The target was the transcription regulator PadR N-terminal domain-containing protein from Actinomycetota.

Target sequence: MTAKSMTRAAFFVLTALADRPRHGYGILREIEELSDGEVQLRVGTLYGVLDRLTADGLIVLDREEVQQGRLRRYYRLTDAGVAALDAEAERMAAGAGAAKRRIAEGRRAGAPARPAARPAEPPTAPGLAGGYA

Starting minibinder sequence: MSKKEEVLKEFIEKQDEEFKSFLKEFYEELKAKGFDKISDEEFMELFKRALFLYGTYSESKVEDFEKKLKQ

Every structure and binding outcome described here was computed, and none was measured.

The first step mutated binder phenylalanine 52 to aspartate and tyrosine 57 to leucine, and computed binding went up. The starting design had no reliable placement on the target. In the mutant, Asp52 in helix 3 formed a salt bridge with target Arg73, while loop residue Leu57 grazed target Leu71. The charge pair was a plausible source of the gain, but neither mutation was tested alone. Both were kept in the incumbent, the best design so far and the basis for each new step.

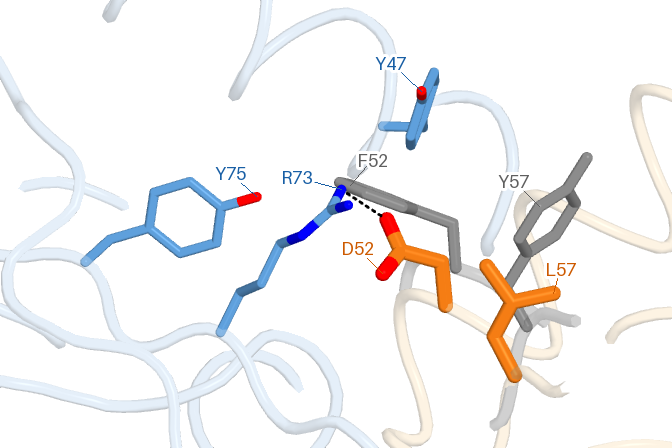
Phenylalanine 52 to aspartate and tyrosine 57 to leucine, with old side chains gray, new ones orange, and target Tyr47, Arg73 and Tyr75 blue. In every panel, a dashed line is a polar contact in that particular model; a bond that most other predictions lack is treated as absent in the text.

Step 2, binder glycine 55 to valine, was predicted to impair binding severely. The loop glycine had lightly touched target Arg70, Leu71 and Arg72, and with valine the binder could not be placed with confidence. A branched side chain may have crowded this stretch or resisted a backbone shape that glycine allowed. Gly55 stayed.

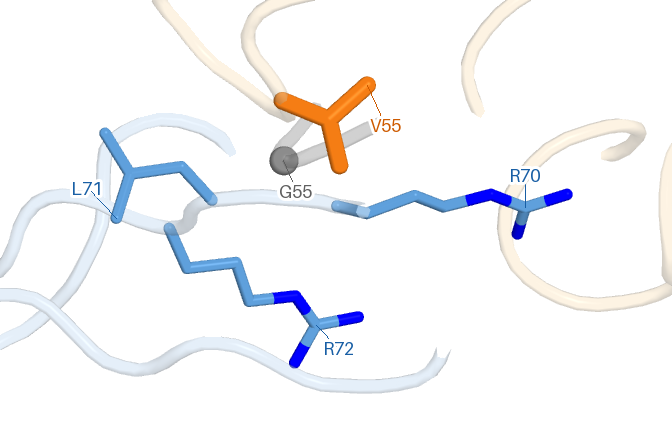
Glycine 55 to valine, with target Arg70, Leu71 and Arg72.

In step 3, binder glutamate 29 was mutated to glutamine, and computed binding went down. Glu29, in helix 2, had rested against target Arg42 and Val43 and hydrogen-bonded to the backbone of Val43 and Gly44. The mutant had no dependable pose and was dropped. Backbone NH groups at the start of a helix suit a negatively charged acceptor, so a neutral amide was probably a poorer partner despite its similar size.

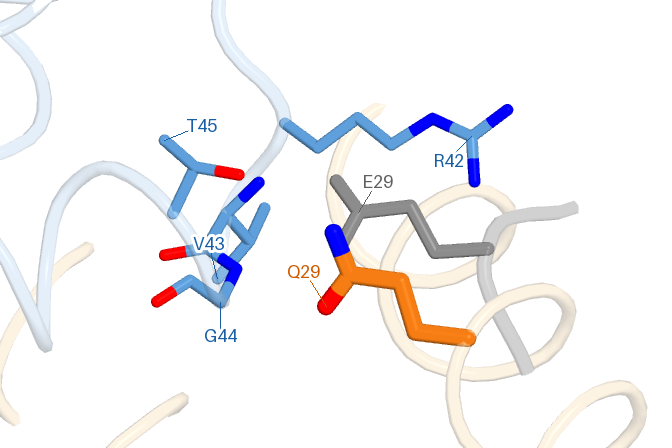
Glutamate 29 to glutamine, with target Arg42, Val43, Gly44 and Thr45.

Mutating binder leucine 53 to isoleucine in step 4 was computed to be favorable. In helix 3, leucine had packed against target Val43, Leu46 and Tyr47. Isoleucine lay against target Gly24, Leu46 and Tyr47 and preserved the main-chain hydrogen bond with target Tyr25. Since the two residues are isomers, the gain probably reflected a better shape for this largely nonpolar patch. Ile53 joined the incumbent.

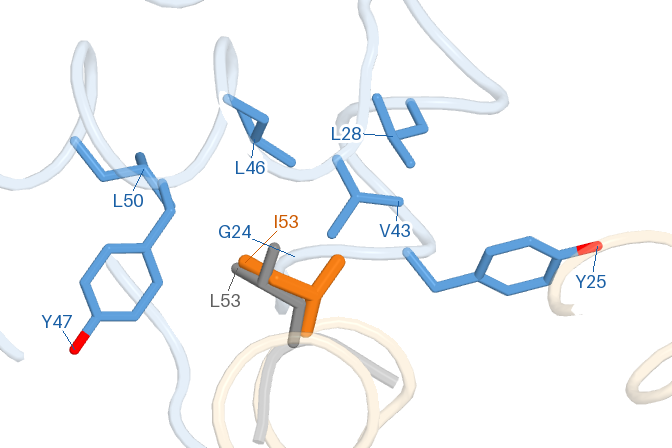
Leucine 53 to isoleucine, with target Gly24, Tyr25, Leu28, Val43, Leu46, Tyr47 and Leu50.

Step 5 combined binder glutamate 29 to lysine with leucine 57 to isoleucine, and computed binding went down sharply. In the incumbent, Glu29 bonded to the backbone of target Val43 and Gly44, and Leu57 now shared a main-chain hydrogen bond with target Leu71. The double mutant gave no trustworthy complex and was discarded. A positive charge beside target Arg42 was a likely problem, though its effect could not be separated from that of Ile57.

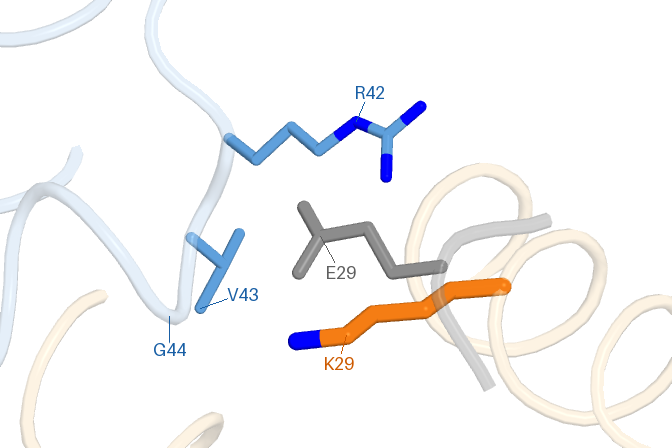
Glutamate 29 to lysine, with target Arg42, Val43 and Gly44.

Binder glutamate 29 to arginine, in step 6, was expected to hurt binding badly. The binder's placement again became uncertain. Arginine cannot accept hydrogen bonds from the target backbone as glutamate can, and it would presumably repel target Arg42. The incumbent kept Glu29.

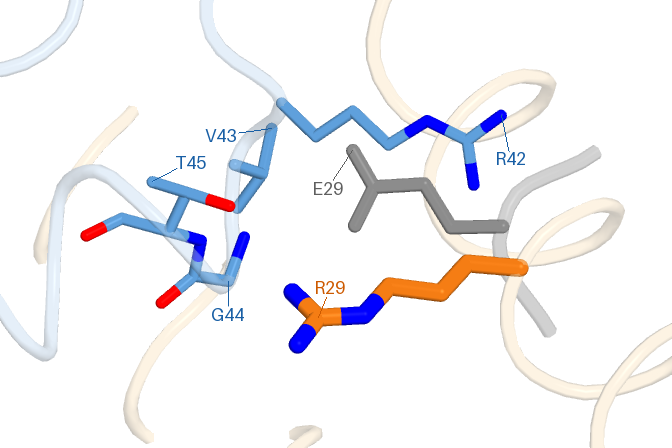
Glutamate 29 to arginine, with target Arg42, Val43, Gly44 and Thr45.

Step 7 changed binder arginine 49 to leucine, which was computed to be highly unfavorable. Arg49, in helix 3, had lain against target Tyr47, whereas the mutant lacked a reliable pose. Arginine's long chain and flat, charged tip may have suited the aromatic ring in a way that a shorter hydrocarbon could not match. Arg49 was retained.

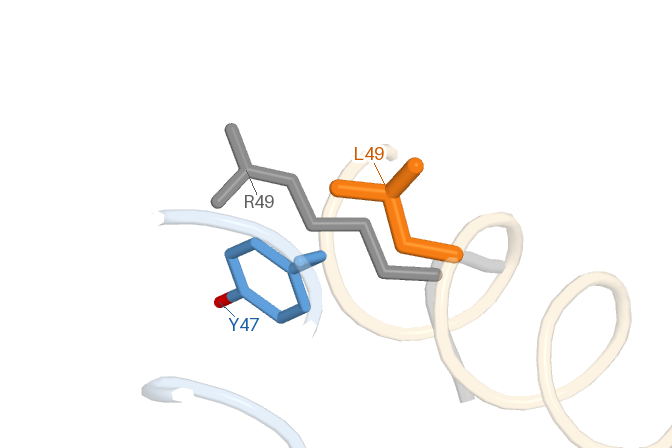
Arginine 49 to leucine, with target Tyr47.

In step 8, binder alanine 32 to tryptophan and lysine 61 to phenylalanine were together predicted to impair binding. Ala32 in helix 2 had made no consistent contact, and tryptophan only brushed target Arg42. In helix 4, Phe61 packed against target Arg70, where lysine had brought like charges together. Binder Thr56 also settled against Arg70, but binder Phe26 lost its packing on target Val43. That loss may have outweighed the gains, though neither mutation could be blamed individually. Neither was kept.

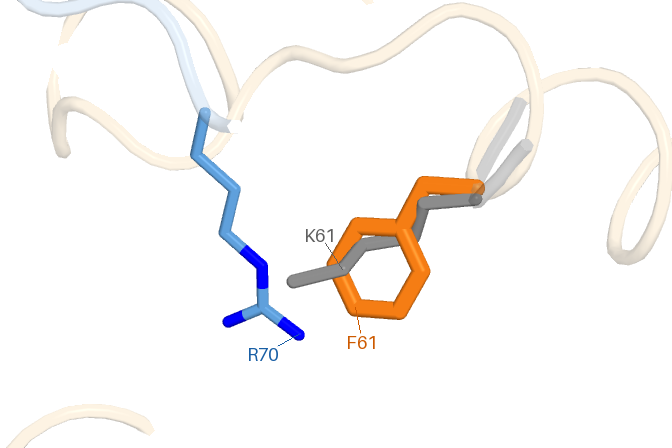
Lysine 61 to phenylalanine, with target Arg70.

Step 9 paired binder glutamate 25 to asparagine with alanine 32 to glutamate, both in helix 2, and was expected to help binding. Position 25 had no persistent contact before or after, while Glu32 gained a salt bridge with target Arg42. The bridge was the more obvious explanation, although a contribution from Asn25 could not be excluded. Both mutations passed into the incumbent.

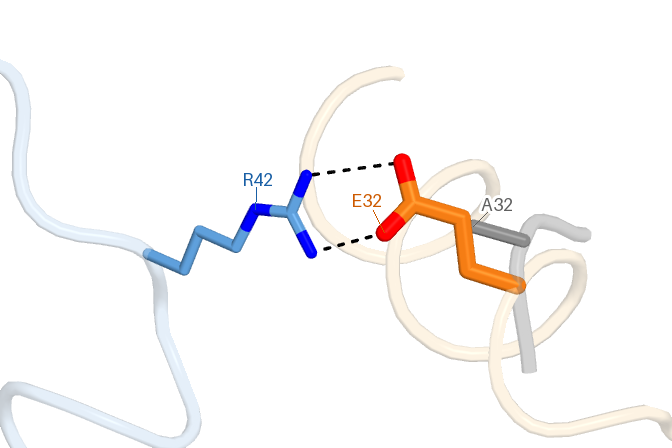
Alanine 32 to glutamate, with target Arg42.

When step 10 mutated binder tyrosine 54 to phenylalanine, computed binding went down. Both rings, in helix 3, packed against target Tyr25, but the hydrogen bond from the backbone of Tyr54 to target His23 disappeared. Because the hydroxyl did not make that bond itself, its removal may have acted indirectly by shifting the residue. Tyr54 remained.

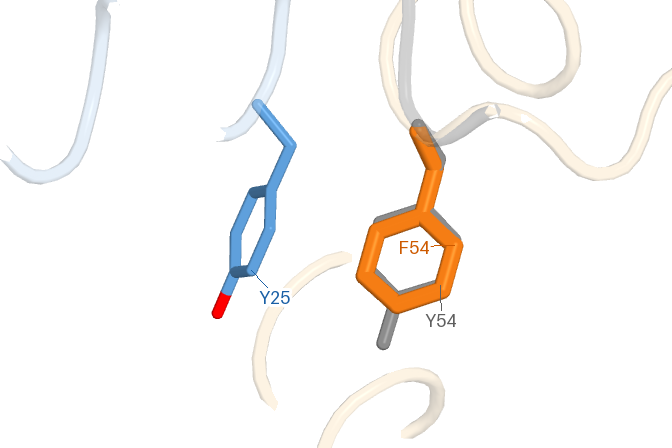
Tyrosine 54 to phenylalanine, with target Tyr25.

Step 11, binder threonine 56 to alanine, left computed binding essentially unchanged. Either residue at this loop position only skimmed target Arg70 and Leu71, suggesting that threonine's hydroxyl and branching added little. The incumbent kept Thr56.

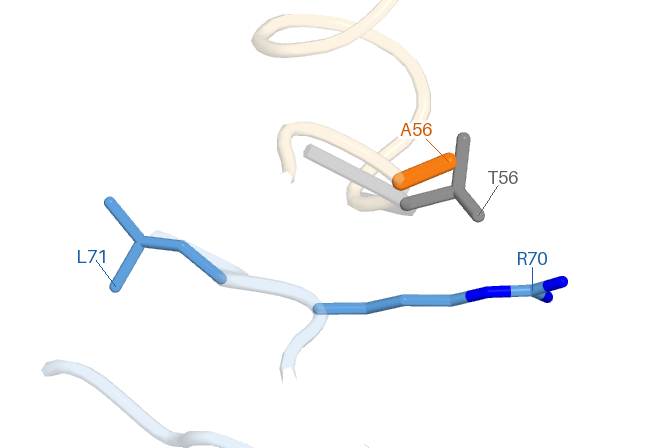
Threonine 56 to alanine, with target Arg70 and Leu71.

Changing binder glutamate 29 to asparagine in step 12 was predicted to impair binding greatly. Asparagine still packed against target Arg42 and gained a hydrogen bond to it, but the bonds to the backbone of target Val43 and Gly44 were gone. Binder Tyr54 also lost its bond to target His23. The shorter, neutral side chain apparently could not replace glutamate as a backbone partner, and it was not adopted.

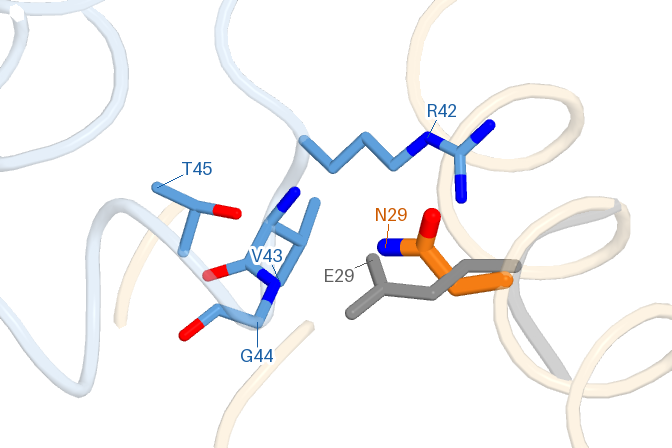
Glutamate 29 to asparagine, with target Arg42, Val43, Gly44 and Thr45.

Step 13 mutated binder glutamate 18 to serine and tyrosine 54 to serine, a pair computed to be strongly unfavorable. Glu18, in helix 2, had formed a salt bridge with target Arg29 and had both packed against and hydrogen-bonded to target Tyr25. Tyr54 had leaned on the same ring and bonded to target His23. With the serines, no convincing pose emerged. Small side chains probably left Tyr25 poorly covered, but each mutation's share was unknown. The incumbent stood.

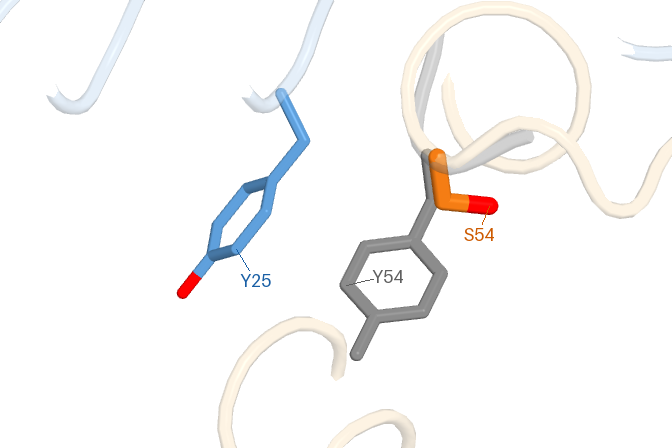
Tyrosine 54 to serine, with target Tyr25.

In step 14, binder serine 2 to asparagine together with tyrosine 54 to phenylalanine was expected to hurt binding. Loop position 2 made no lasting contact in either form. Phe54 again kept the packing against target Tyr25 without the bond to target His23. The result resembled that of Phe54 alone, with no sign of rescue by Asn2, and both were set aside.

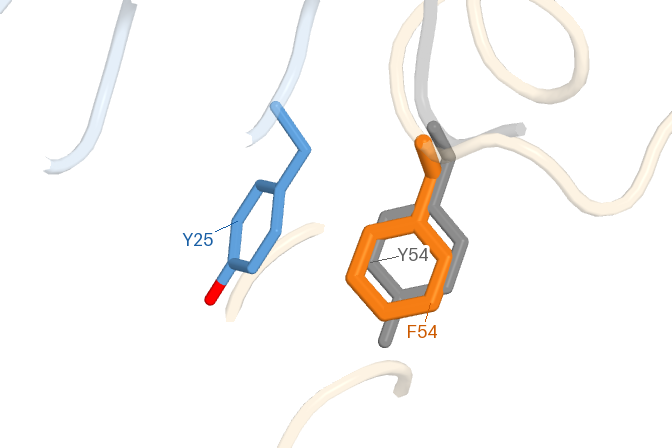
Tyrosine 54 to phenylalanine, beside target Tyr25.

Step 15 changed binder phenylalanine 26 to tryptophan and was predicted to improve binding. Both residues, in helix 2, packed against target Val43, while binder Phe22 lost its contact with target Leu28 in the mutant. The contacts did not explain the gain, though the larger ring may have covered Val43 more fully. Trp26 entered the incumbent.

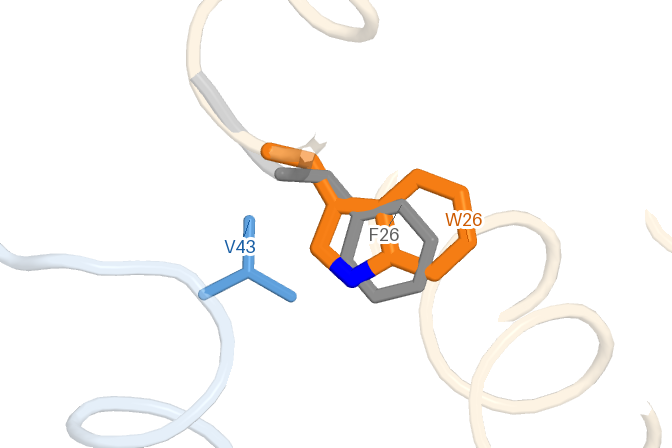
Phenylalanine 26 to tryptophan, with target Val43.

With binder phenylalanine 22 mutated to tryptophan in step 16, computed binding went down steeply. This helix 2 position kept its contacts with target Tyr25 and Val43 and reached target Leu28, but binder Glu18 no longer packed against Tyr25. The extra bulk may have disturbed the fit around that tyrosine, at a cost the added contact did not repay. Phe22 stayed.

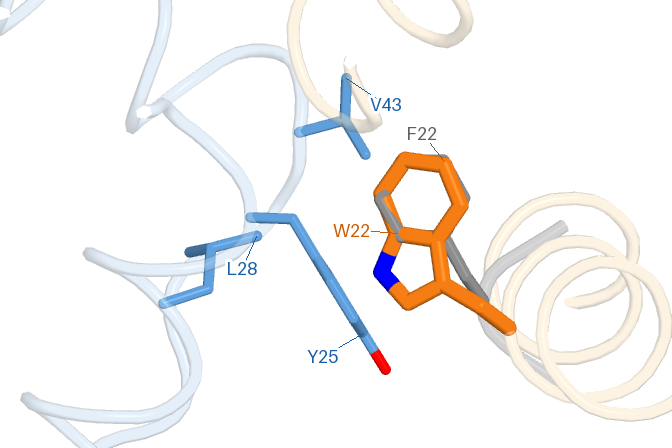
Phenylalanine 22 to tryptophan, with target Tyr25, Leu28 and Val43.

Step 17, binder leucine 57 to glutamine, was computed to be unfavorable. The main-chain hydrogen bond with target Leu71 gave way to glancing contact with target Gly69 and Leu71. Binder Lys61 was no longer near the like charge of target Arg70, but any relief was evidently insufficient. Leucine may have helped position the loop for backbone pairing, and the incumbent retained it.

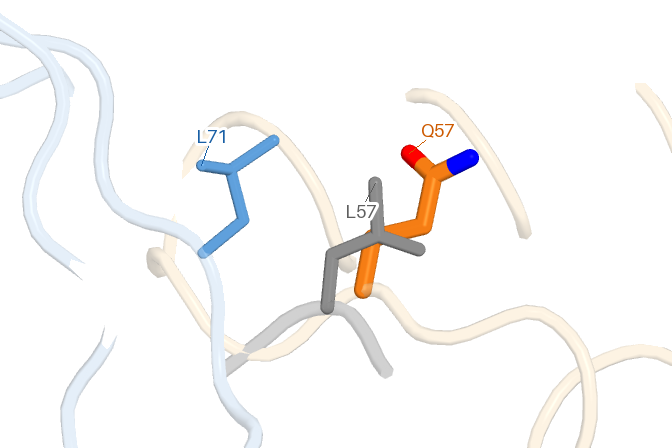
Leucine 57 to glutamine, with target Leu71.

The best design overall was the incumbent from step 15, which differed from the start by Asn25, Trp26, Glu32, Asp52, Ile53 and Leu57. Its computed binding was far better than that of the starting design, and its interface was predicted with confidence.

Final minibinder sequence: MSKKEEVLKEFIEKQDEEFKSFLKNWYEELKEKGFDKISDEEFMELFKRALDIYGTLSESKVEDFEKKLKQ

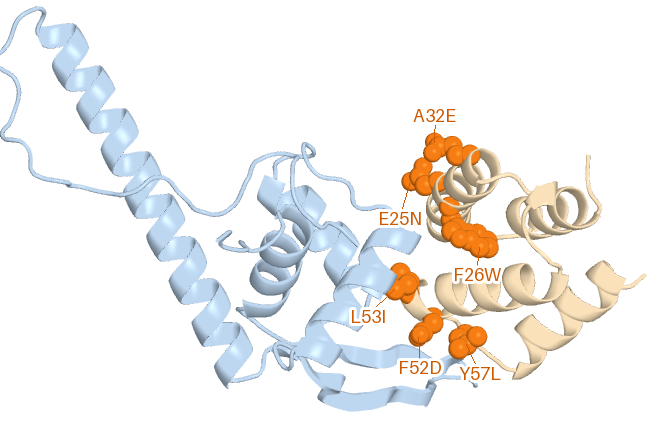
The whole final complex, with the target pale blue, the binder pale orange, and side chains that differ from the start as orange spheres.

Against this target, the predictions favored a nonpolar and aromatic center accompanied by acidic residues. Binder Ile53 covered target Gly24, Val43, Leu46 and Tyr47 in the final complex and was preferred to leucine. Tryptophan was favored at binder position 26, against target Val43, but the smaller phenylalanine was favored at 22, against target Tyr25 and Val43. Binder Tyr54 on target Tyr25 and binder Arg49 on target Tyr47 did better than the replacements tried.

Among the binder's acids, Glu18, Glu32 and Asp52 paired with target Arg29, Arg42 and Arg73, respectively, although none was tested in isolation. The clearest preference was for binder Glu29, whose charge and reach appeared to suit the backbone of target Val43 and Gly44. In the binder's loop, the predictions favored Gly55 and Leu57, while position 56 tolerated alanine. They argued against an amide or positive charge at binder position 29, tryptophan at 22, leucine at 49, loss of tyrosine at 54, valine at 55 and glutamine at 57.